The target is a probable glycine cleavage system H protein from Candidatus Marsarchaeota. Its binding site spans strands and loops, where valines and a phenylalanine lie among acidic side chains.

Target sequence: MTLVPQNLLYSKEHEWLRVDDSQKALCTVGITDYAQAKLGDIVVVELPKVGSRVEFMKPAANIESFKAVSEVYSPITGEVVEVNQKVVQDPGVVNRDPYGEGWLFKVRATKLEEETRLLLDANAYQKLIGEMS

Starting binder, a 94-residue minibinder: SSMTPEEEAKELARVKRFARGLMNYANKLRADLEREGIFTEEMERLIREAEEYYRGFRALPDSAPLEEHRGYVAKMLERAEELVALAEEARAQQ

Predicted starting complex, target first:
Amino acid sequence: MTLVPQNLLYSKEHEWLRVDDSQKALCTVGITDYAQAKLGDIVVVELPKVGSRVEFMKPAANIESFKAVSEVYSPITGEVVEVNQKVVQDPGVVNRDPYGEGWLFKVRATKLEEETRLLLDANAYQKLIGEMS
Amino acid sequence: SSMTPEEEAKELARVKRFARGLMNYANKLRADLEREGIFTEEMERLIREAEEYYRGFRALPDSAPLEEHRGYVAKMLERAEELVALAEEARAQQ
Repeated sequence: MTLVPQNLLYSKEHEWLRVDDSQKALCTVGITDYAQAKLGDIVVVELPKVGSRVEFMKPAANIESFKAVSEVYSPITGEVVEVNQKVVQDPGVVNRDPYGEGWLFKVRATKLEEETRLLLDANAYQKLIGEMS
Repeated sequence: SSMTPEEEAKELARVKRFARGLMNYANKLRADLEREGIFTEEMERLIREAEEYYRGFRALPDSAPLEEHRGYVAKMLERAEELVALAEEARAQQ
């Protein structure tokens, strides 16, 4: 049974967004438990550079598994303020803990209210992946 | 159709990262299997073969055809996939 935490927002491309601080517009981005399971064992993760700009639903990172190369889209527009070097050094952490230690990058959002309204809540995302199964 | 020199260099860099990632993955899996007490001589052979292909891969000049680089990595991947299958089988028997 795939995990879909209630406190996150989701893209249709299987990224999650956590709003860490709405006042400072700080967010964390990763891939969902559904996505890591479909990819299988992850062996390479490439992250955006700190200070670079990411755009809503445009490519921001890359993941390679035994089976596939997959782009990670950013679910939010803004400036990258932090990347998870643990994931670069140990990509398997994305498989083991996709919502915790497997986070990918953090963004200071420039369109927080506008773009979070375009994302799915947990119930909507659960229905989406239930239809895909 | 042909890639530009820039596109070929980017693809080669990706292939190099993947090859290194496969060896790191296999070495981490070995450490786990040894700790679990289920690492076998057959698993060791697969890792040694992957390492041998990796050495051949690293010995290639960047100017070698991209398909030659990919050929080495494909052979590494085959060994890694077989290693994973054996690990799953061994864990299922515990």

All structures and binding effects here are model predictions, so experiments might show something different.

On the binder's first helix, R14 and R17 form salt bridges with target E64 and E46, respectively. Binder F18 rests against target V43, V44 and E64, L22 meets target V43 and F66, and Y25 touches target F66 while hydrogen bonding to target D41. From the binder's third helix, L77, A80, E81 and V84 also gather around target F66. This design is the first running best.

## Step 1: F18Y/G21W

Q: What happens when F18Y/G21W adds a hydroxyl and a large ring to the first helix?

A: Predicted affinity decreases sharply. Binder F18 originally lies on target V43, V44 and E64, while G21 just grazes V43. The variant cannot be placed reliably, so its contacts are unknown. Crowding near the valines is plausible, but neither mutation can be blamed alone.

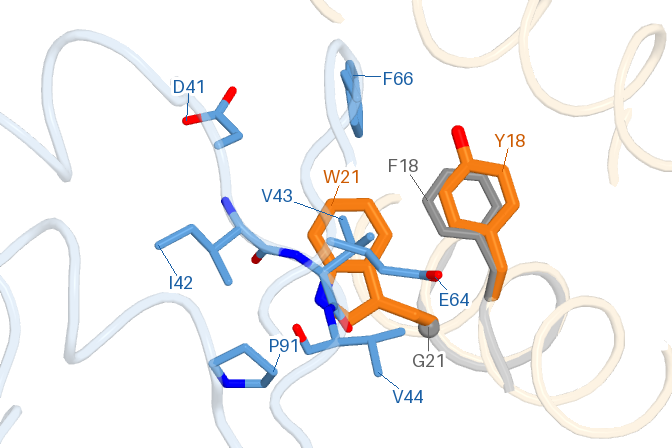
F18Y/G21W is laid onto the earlier pose near target V43, V44 and E64, with old side chains gray, new ones orange and target residues blue. Here and below, any dashes link polar atoms that lie close in one sampled model; a bond that most other predictions lack is treated as absent in the text.

## Step 2: G21M

Q: How does G21M, a flexible hydrophobic replacement, fare by itself?

A: It brings a large predicted loss, again without a dependable bound arrangement. Binder G21 brushes target V43 despite having no side chain, which suggests that the helix passes too close to accommodate methionine.

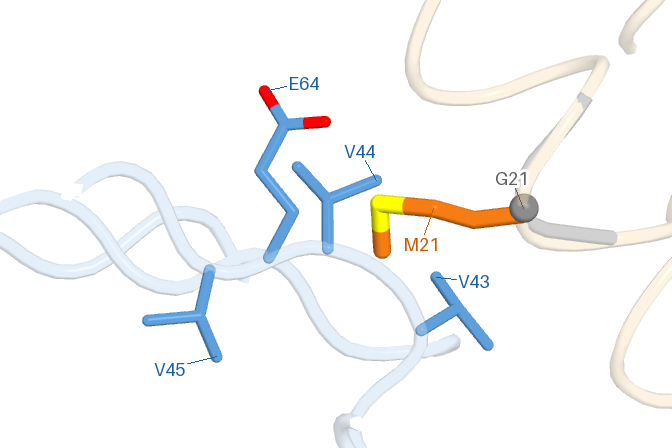
G21M is overlaid on the earlier pose beside target V43, V44, V45 and E64.

## Step 3: A31G

Q: What does A31G do, farther along the first helix?

A: Predicted affinity is essentially unchanged. Neither alanine nor glycine keeps in contact with the target, so the missing methyl group removes nothing from the interface. The mutation is not kept.

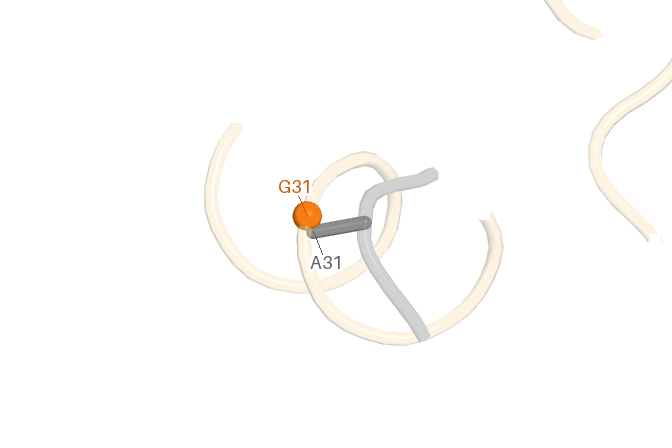
A31G is shown with no target residue close enough to draw.

## Step 4: F18W

Q: What follows when F18W enlarges an aromatic ring at the interface?

A: A large predicted loss follows. Tryptophan keeps phenylalanine's contacts with target V43 and E64, but exchanges V44 for S65. The double ring may fit this surface less snugly, although the contacts alone do not explain so large an effect.

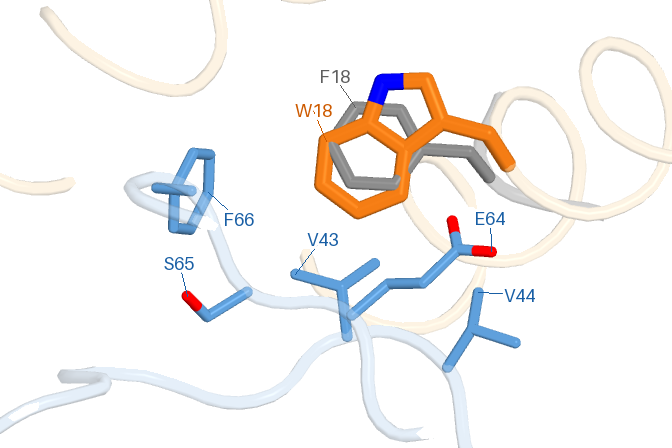
F18W appears among target V43, V44, E64, S65 and F66.

## Step 5: F18K

Q: F18K puts a positive charge beside target E64. What is the result?

A: Predicted affinity decreases steeply. Lysine makes a salt bridge with E64 and a hydrogen bond to the backbone of target F66, but gives up the ring's packing against target V43 and V44. The new polar bonds apparently cannot replace a well-fitted hydrophobic contact.

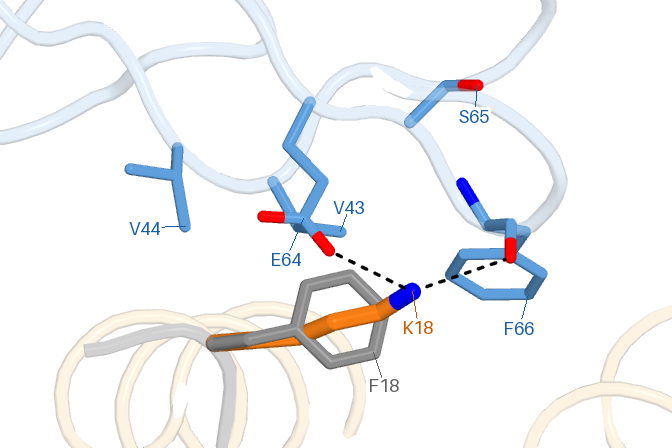
F18K is drawn with target V43, V44, E64, S65 and F66.

## Step 6: G21S

Q: How does a small side chain, introduced by G21S, compare with glycine?

A: The predicted loss is large. Serine sits against target V43, which glycine only skims. Together with the methionine result, this suggests that the lack of a side chain lets the helix settle close to the target. More contact need not mean a better fit.

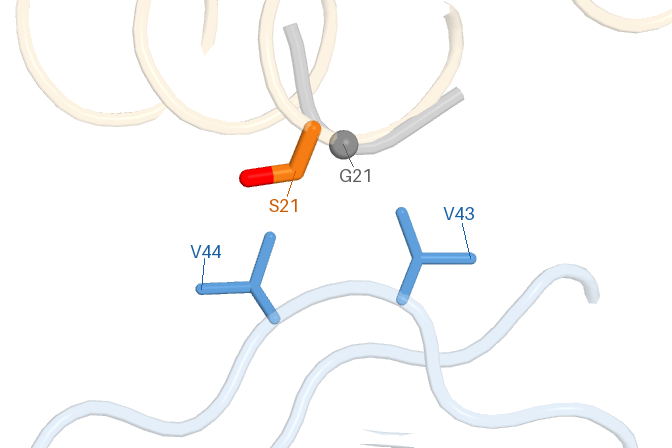
G21S is shown beside target V43 and V44.

## Step 7: R17H

Q: What does R17H change on the first helix?

A: Predicted affinity decreases. Arginine's salt bridge with target E46 gives way to a hydrogen bond, and histidine lies against both E46 and target V44. Its short, rigid ring may suit this spot less well than a long, flexible chain.

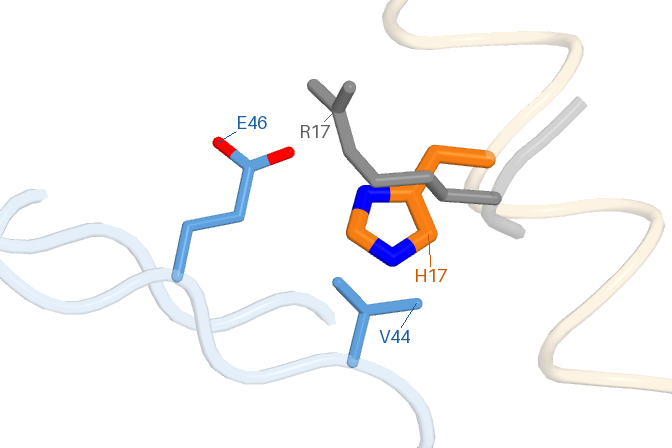
R17H is pictured with target V44 and E46.

## Step 8: R55N/V84A

Q: What comes of R55N/V84A, which alters the second and third helices?

A: Predicted affinity increases greatly, and both mutations pass into the new running best. Binder position 55 has no lasting target contact before or after, while alanine at 84 touches target F66 as valine did. The smaller residue may give that ring room to settle, though the two mutations are not tested separately. Elsewhere, binder K28 now lies near target R96, another positive charge.

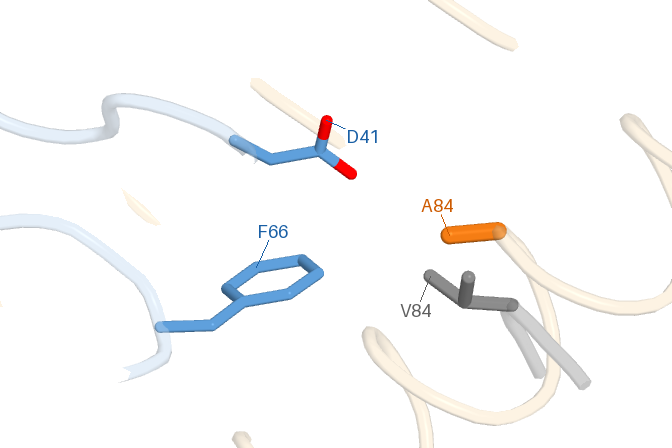
V84A is shown with target D41 and F66.

## Step 9: R17Y/A84I

Q: How does the new running best respond to R17Y/A84I?

A: It suffers a large predicted loss, and its position on the target becomes uncertain. Tyrosine cannot reproduce arginine's salt bridge with target E46, and isoleucine adds bulk where alanine meets target F66. Either mutation, or both, could disturb the fit.

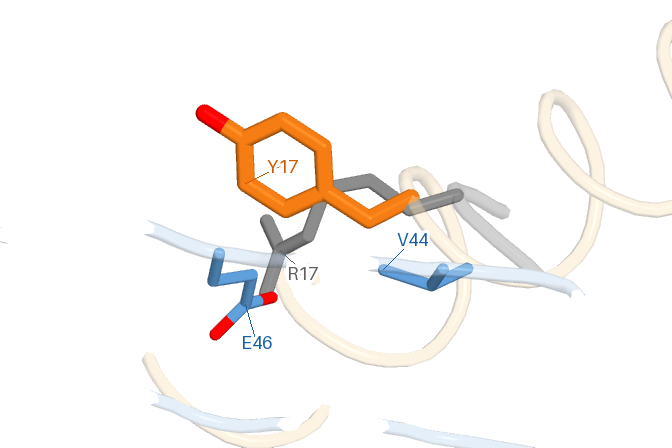
R17Y appears beside target V44 and E46.

## Step 10: K28R

Q: What happens when K28R exchanges one positive side chain for another on the first helix?

A: Predicted affinity holds steady. Lysine sits near target R96, whereas arginine forms a salt bridge with target D90 and a hydrogen bond to the backbone of target Q89. These bonds may only repay the cost of displacing water. The running best keeps lysine.

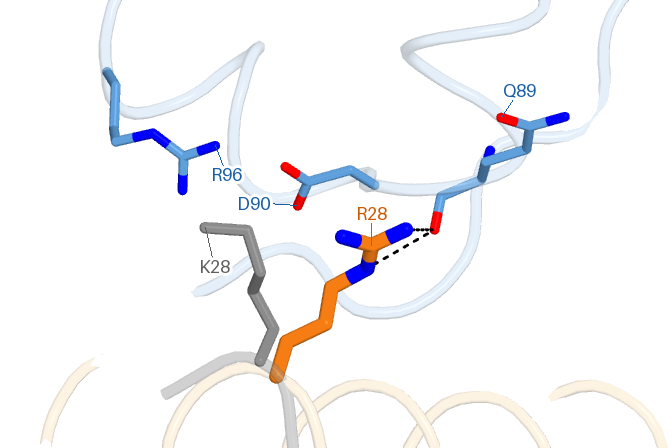
K28R is drawn near target Q89, D90 and R96.

## Step 11: A31G

Q: What does A31G do now that R55N/V84A is present?

A: Once more, predicted affinity hardly moves. Binder position 31 stays out of the interface with either residue, and alanine is retained.

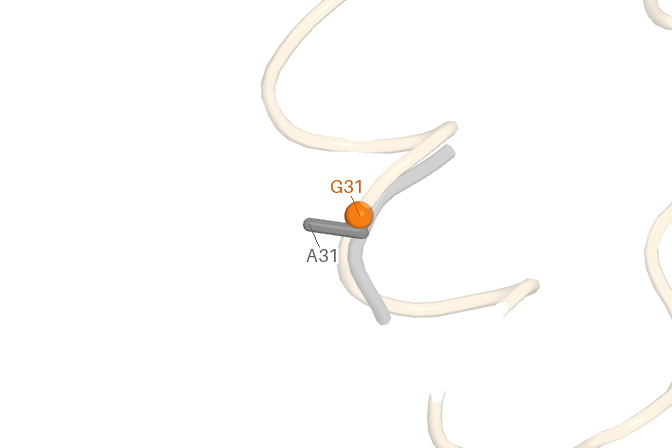
A31G is pictured without any target residue in drawing range.

## Step 12: E8R/L29E

Q: E8R/L29E reverses one charge and adds another on the first helix. What is the effect?

A: There is no clear predicted gain or loss, and the pair is set aside. Neither position engages the target steadily, before or after. Binder Y25 does lose its hydrogen bond to target D41, a hint that this bond contributes little.

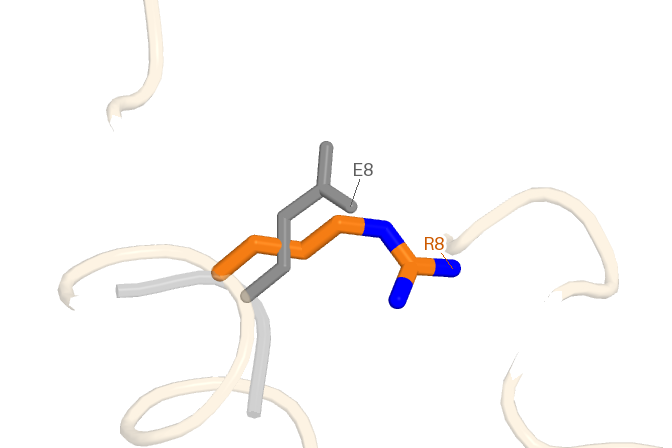
E8R is shown with no target residue near enough to include.

## Step 13: Y25F

Q: What happens when Y25F removes the tyrosine's hydroxyl?

A: Predicted affinity stays about level. Phenylalanine cannot hydrogen bond to target D41, but still rests against D41 and F66 and also reaches target V43. The ring therefore seems to matter more than the hydroxyl. Y25 remains in the running best.

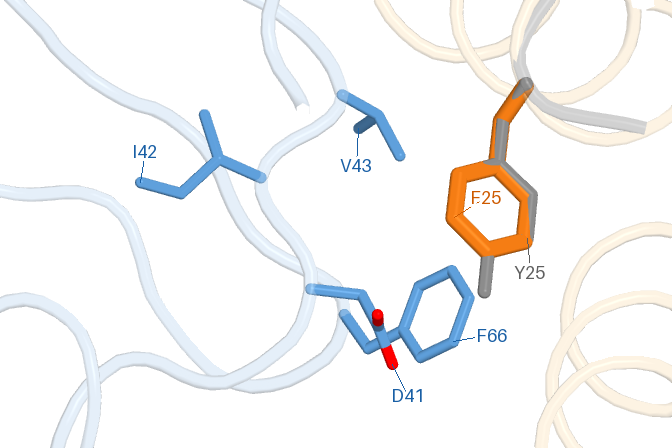
Y25F appears among target D41, I42, V43 and F66.

## Step 14: K28Y/L77T

Q: How does K28Y/L77T, on the first and third helices, turn out?

A: The result is a predicted loss. Replacing lysine removes the like charge near target R96, and tyrosine lies against target Q89 and D90. Threonine at 77, however, scarcely reaches target F66, which leucine packs against. Thinner cover of that ring is a plausible cause, but tyrosine may contribute too.

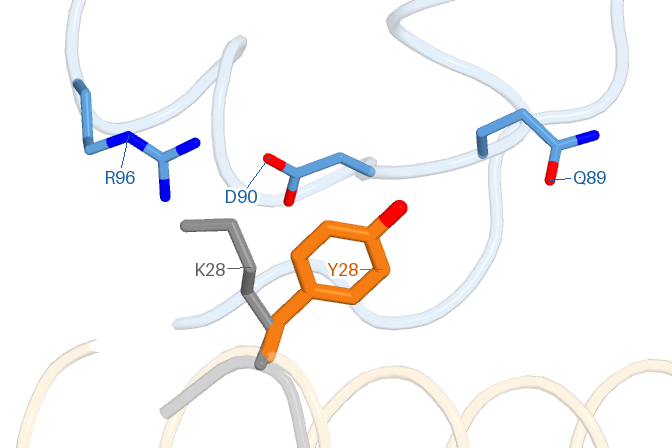
K28Y is shown alongside target Q89, D90 and R96.

## Step 15: R17S/L22F

Q: What if R17S/L22F shortens one side chain of the first helix and enlarges another?

A: Predicted affinity decreases greatly, and no trustworthy placement emerges. Serine lacks the reach of the arginine that pairs with target E46, while phenylalanine may crowd the space leucine fills by target V43 and F66. Their effects cannot be separated.

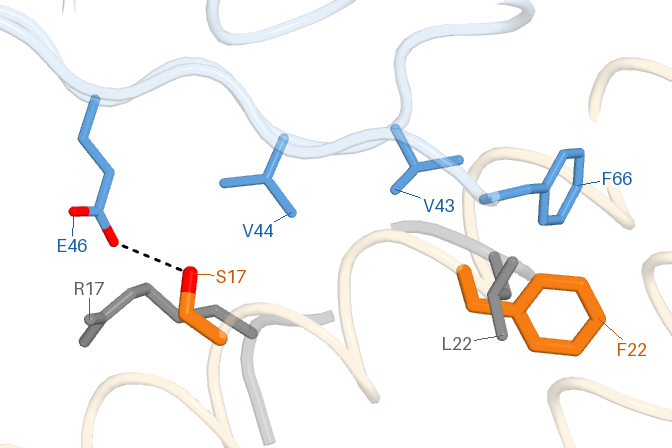
R17S/L22F is drawn with target V43, V44, E46 and F66.

## Step 16: K28I

Q: What does K28I do by swapping a charge for a branched hydrocarbon?

A: It gives a predicted gain, and I28 joins the running best. Isoleucine nestles against target D90, the like-charge pairing with target R96 disappears, and binder N24 gains a hydrogen bond to the backbone of target Q89. Relief of repulsion may help, but shape probably matters too, since arginine also avoids that close pairing without a predicted gain.

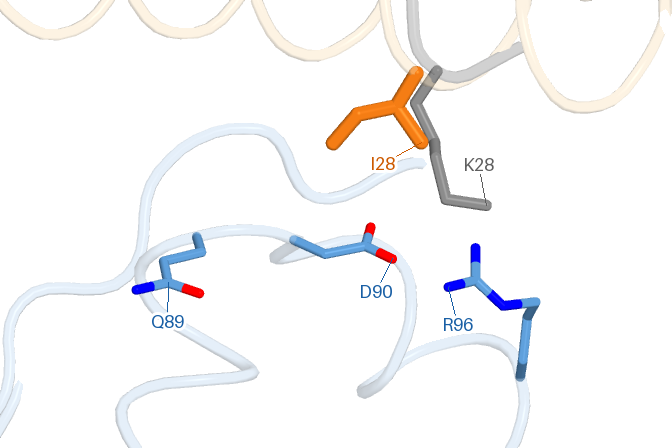
K28I appears next to target Q89, D90 and R96.

## Step 17: R17M

Q: How does R17M, with a long but uncharged side chain, compare?

A: Predicted affinity is much the same, so arginine stays. Methionine gives up the salt bridge but lies along target V44 and E46. Considered beside histidine's predicted loss, this suggests that reach and flexible packing count for more here than charge.

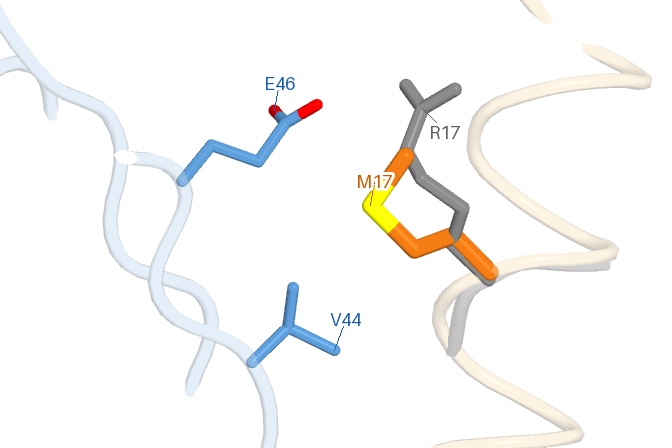
R17M is shown with target V44 and E46.

## Step 18: R20A/S63G

Q: What results from R20A/S63G, which trims side chains in the binder's first helix and a loop?

A: No appreciable change in affinity is predicted. Neither position holds a target contact in either version, and the mutations are not carried forward.

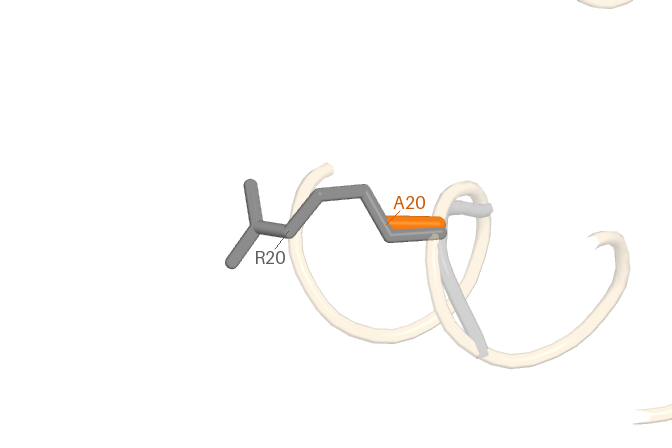
R20A is pictured with no target residue close enough to appear.

## Step 19: S2N

Q: What does S2N do in the loop that begins the binder?

A: It leaves predicted affinity about where it was. Serine and asparagine both lack a persistent partner on the target, and the running best is unchanged.

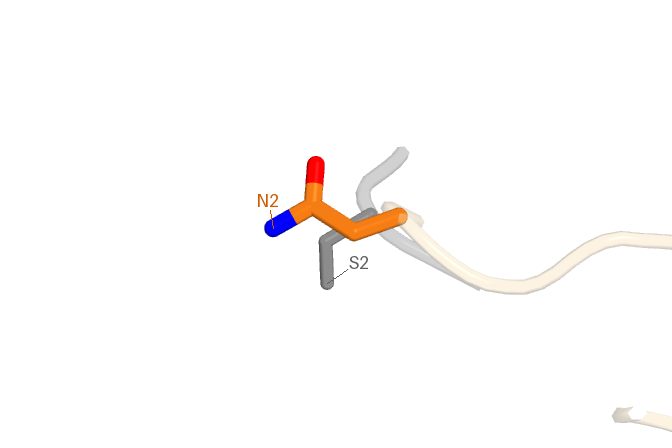
S2N is shown with no target residue within drawing distance.

## What the predictions favor

The best design overall carries K28I/R55N/V84A, a large predicted gain over the start.

Final sequence: SSMTPEEEAKELARVKRFARGLMNYANILRADLEREGIFTEEMERLIREAEEYYNGFRALPDSAPLEEHRGYVAKMLERAEELAALAEEARAQQ

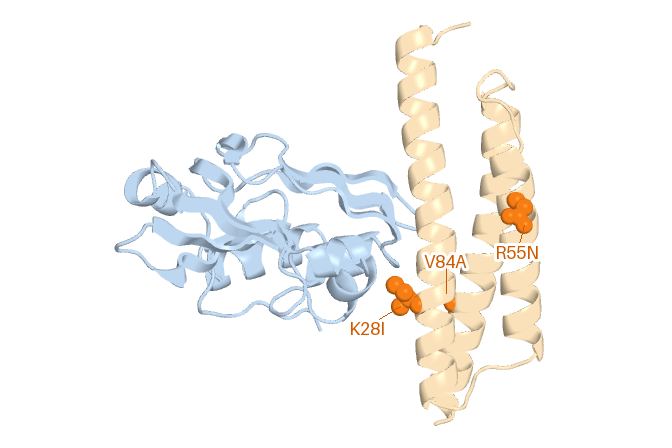
The final complex shows the target in pale blue and the binder in pale orange, with the side chains of K28I/R55N/V84A as orange spheres.

The predictions favor a closely fitted hydrophobic surface over target V43 and F66. Near V43, the binder does best with phenylalanine at 18 and glycine at 21. Around F66, the favored arrangement has leucines at 22 and 77, tyrosine or phenylalanine at 25, and alanine at 84, alongside A80 and E81. The evidence for 22, 77 and 84 comes only from paired mutations.

Around this core, binder position 17 suits a long, flexible arginine or methionine against target E46. Isoleucine is preferred at 28, beside target D90, with binder N24 bonding to the backbone of target Q89. Binder R14 keeps its salt bridge with target E64, though its importance is untested.

Mutations away from the interface generally offer little. The predictions argue against adding a side chain at 21, enlarging the ring at 18 or trading it for a charge, and, less certainly, crowding target F66 or leaving it less covered.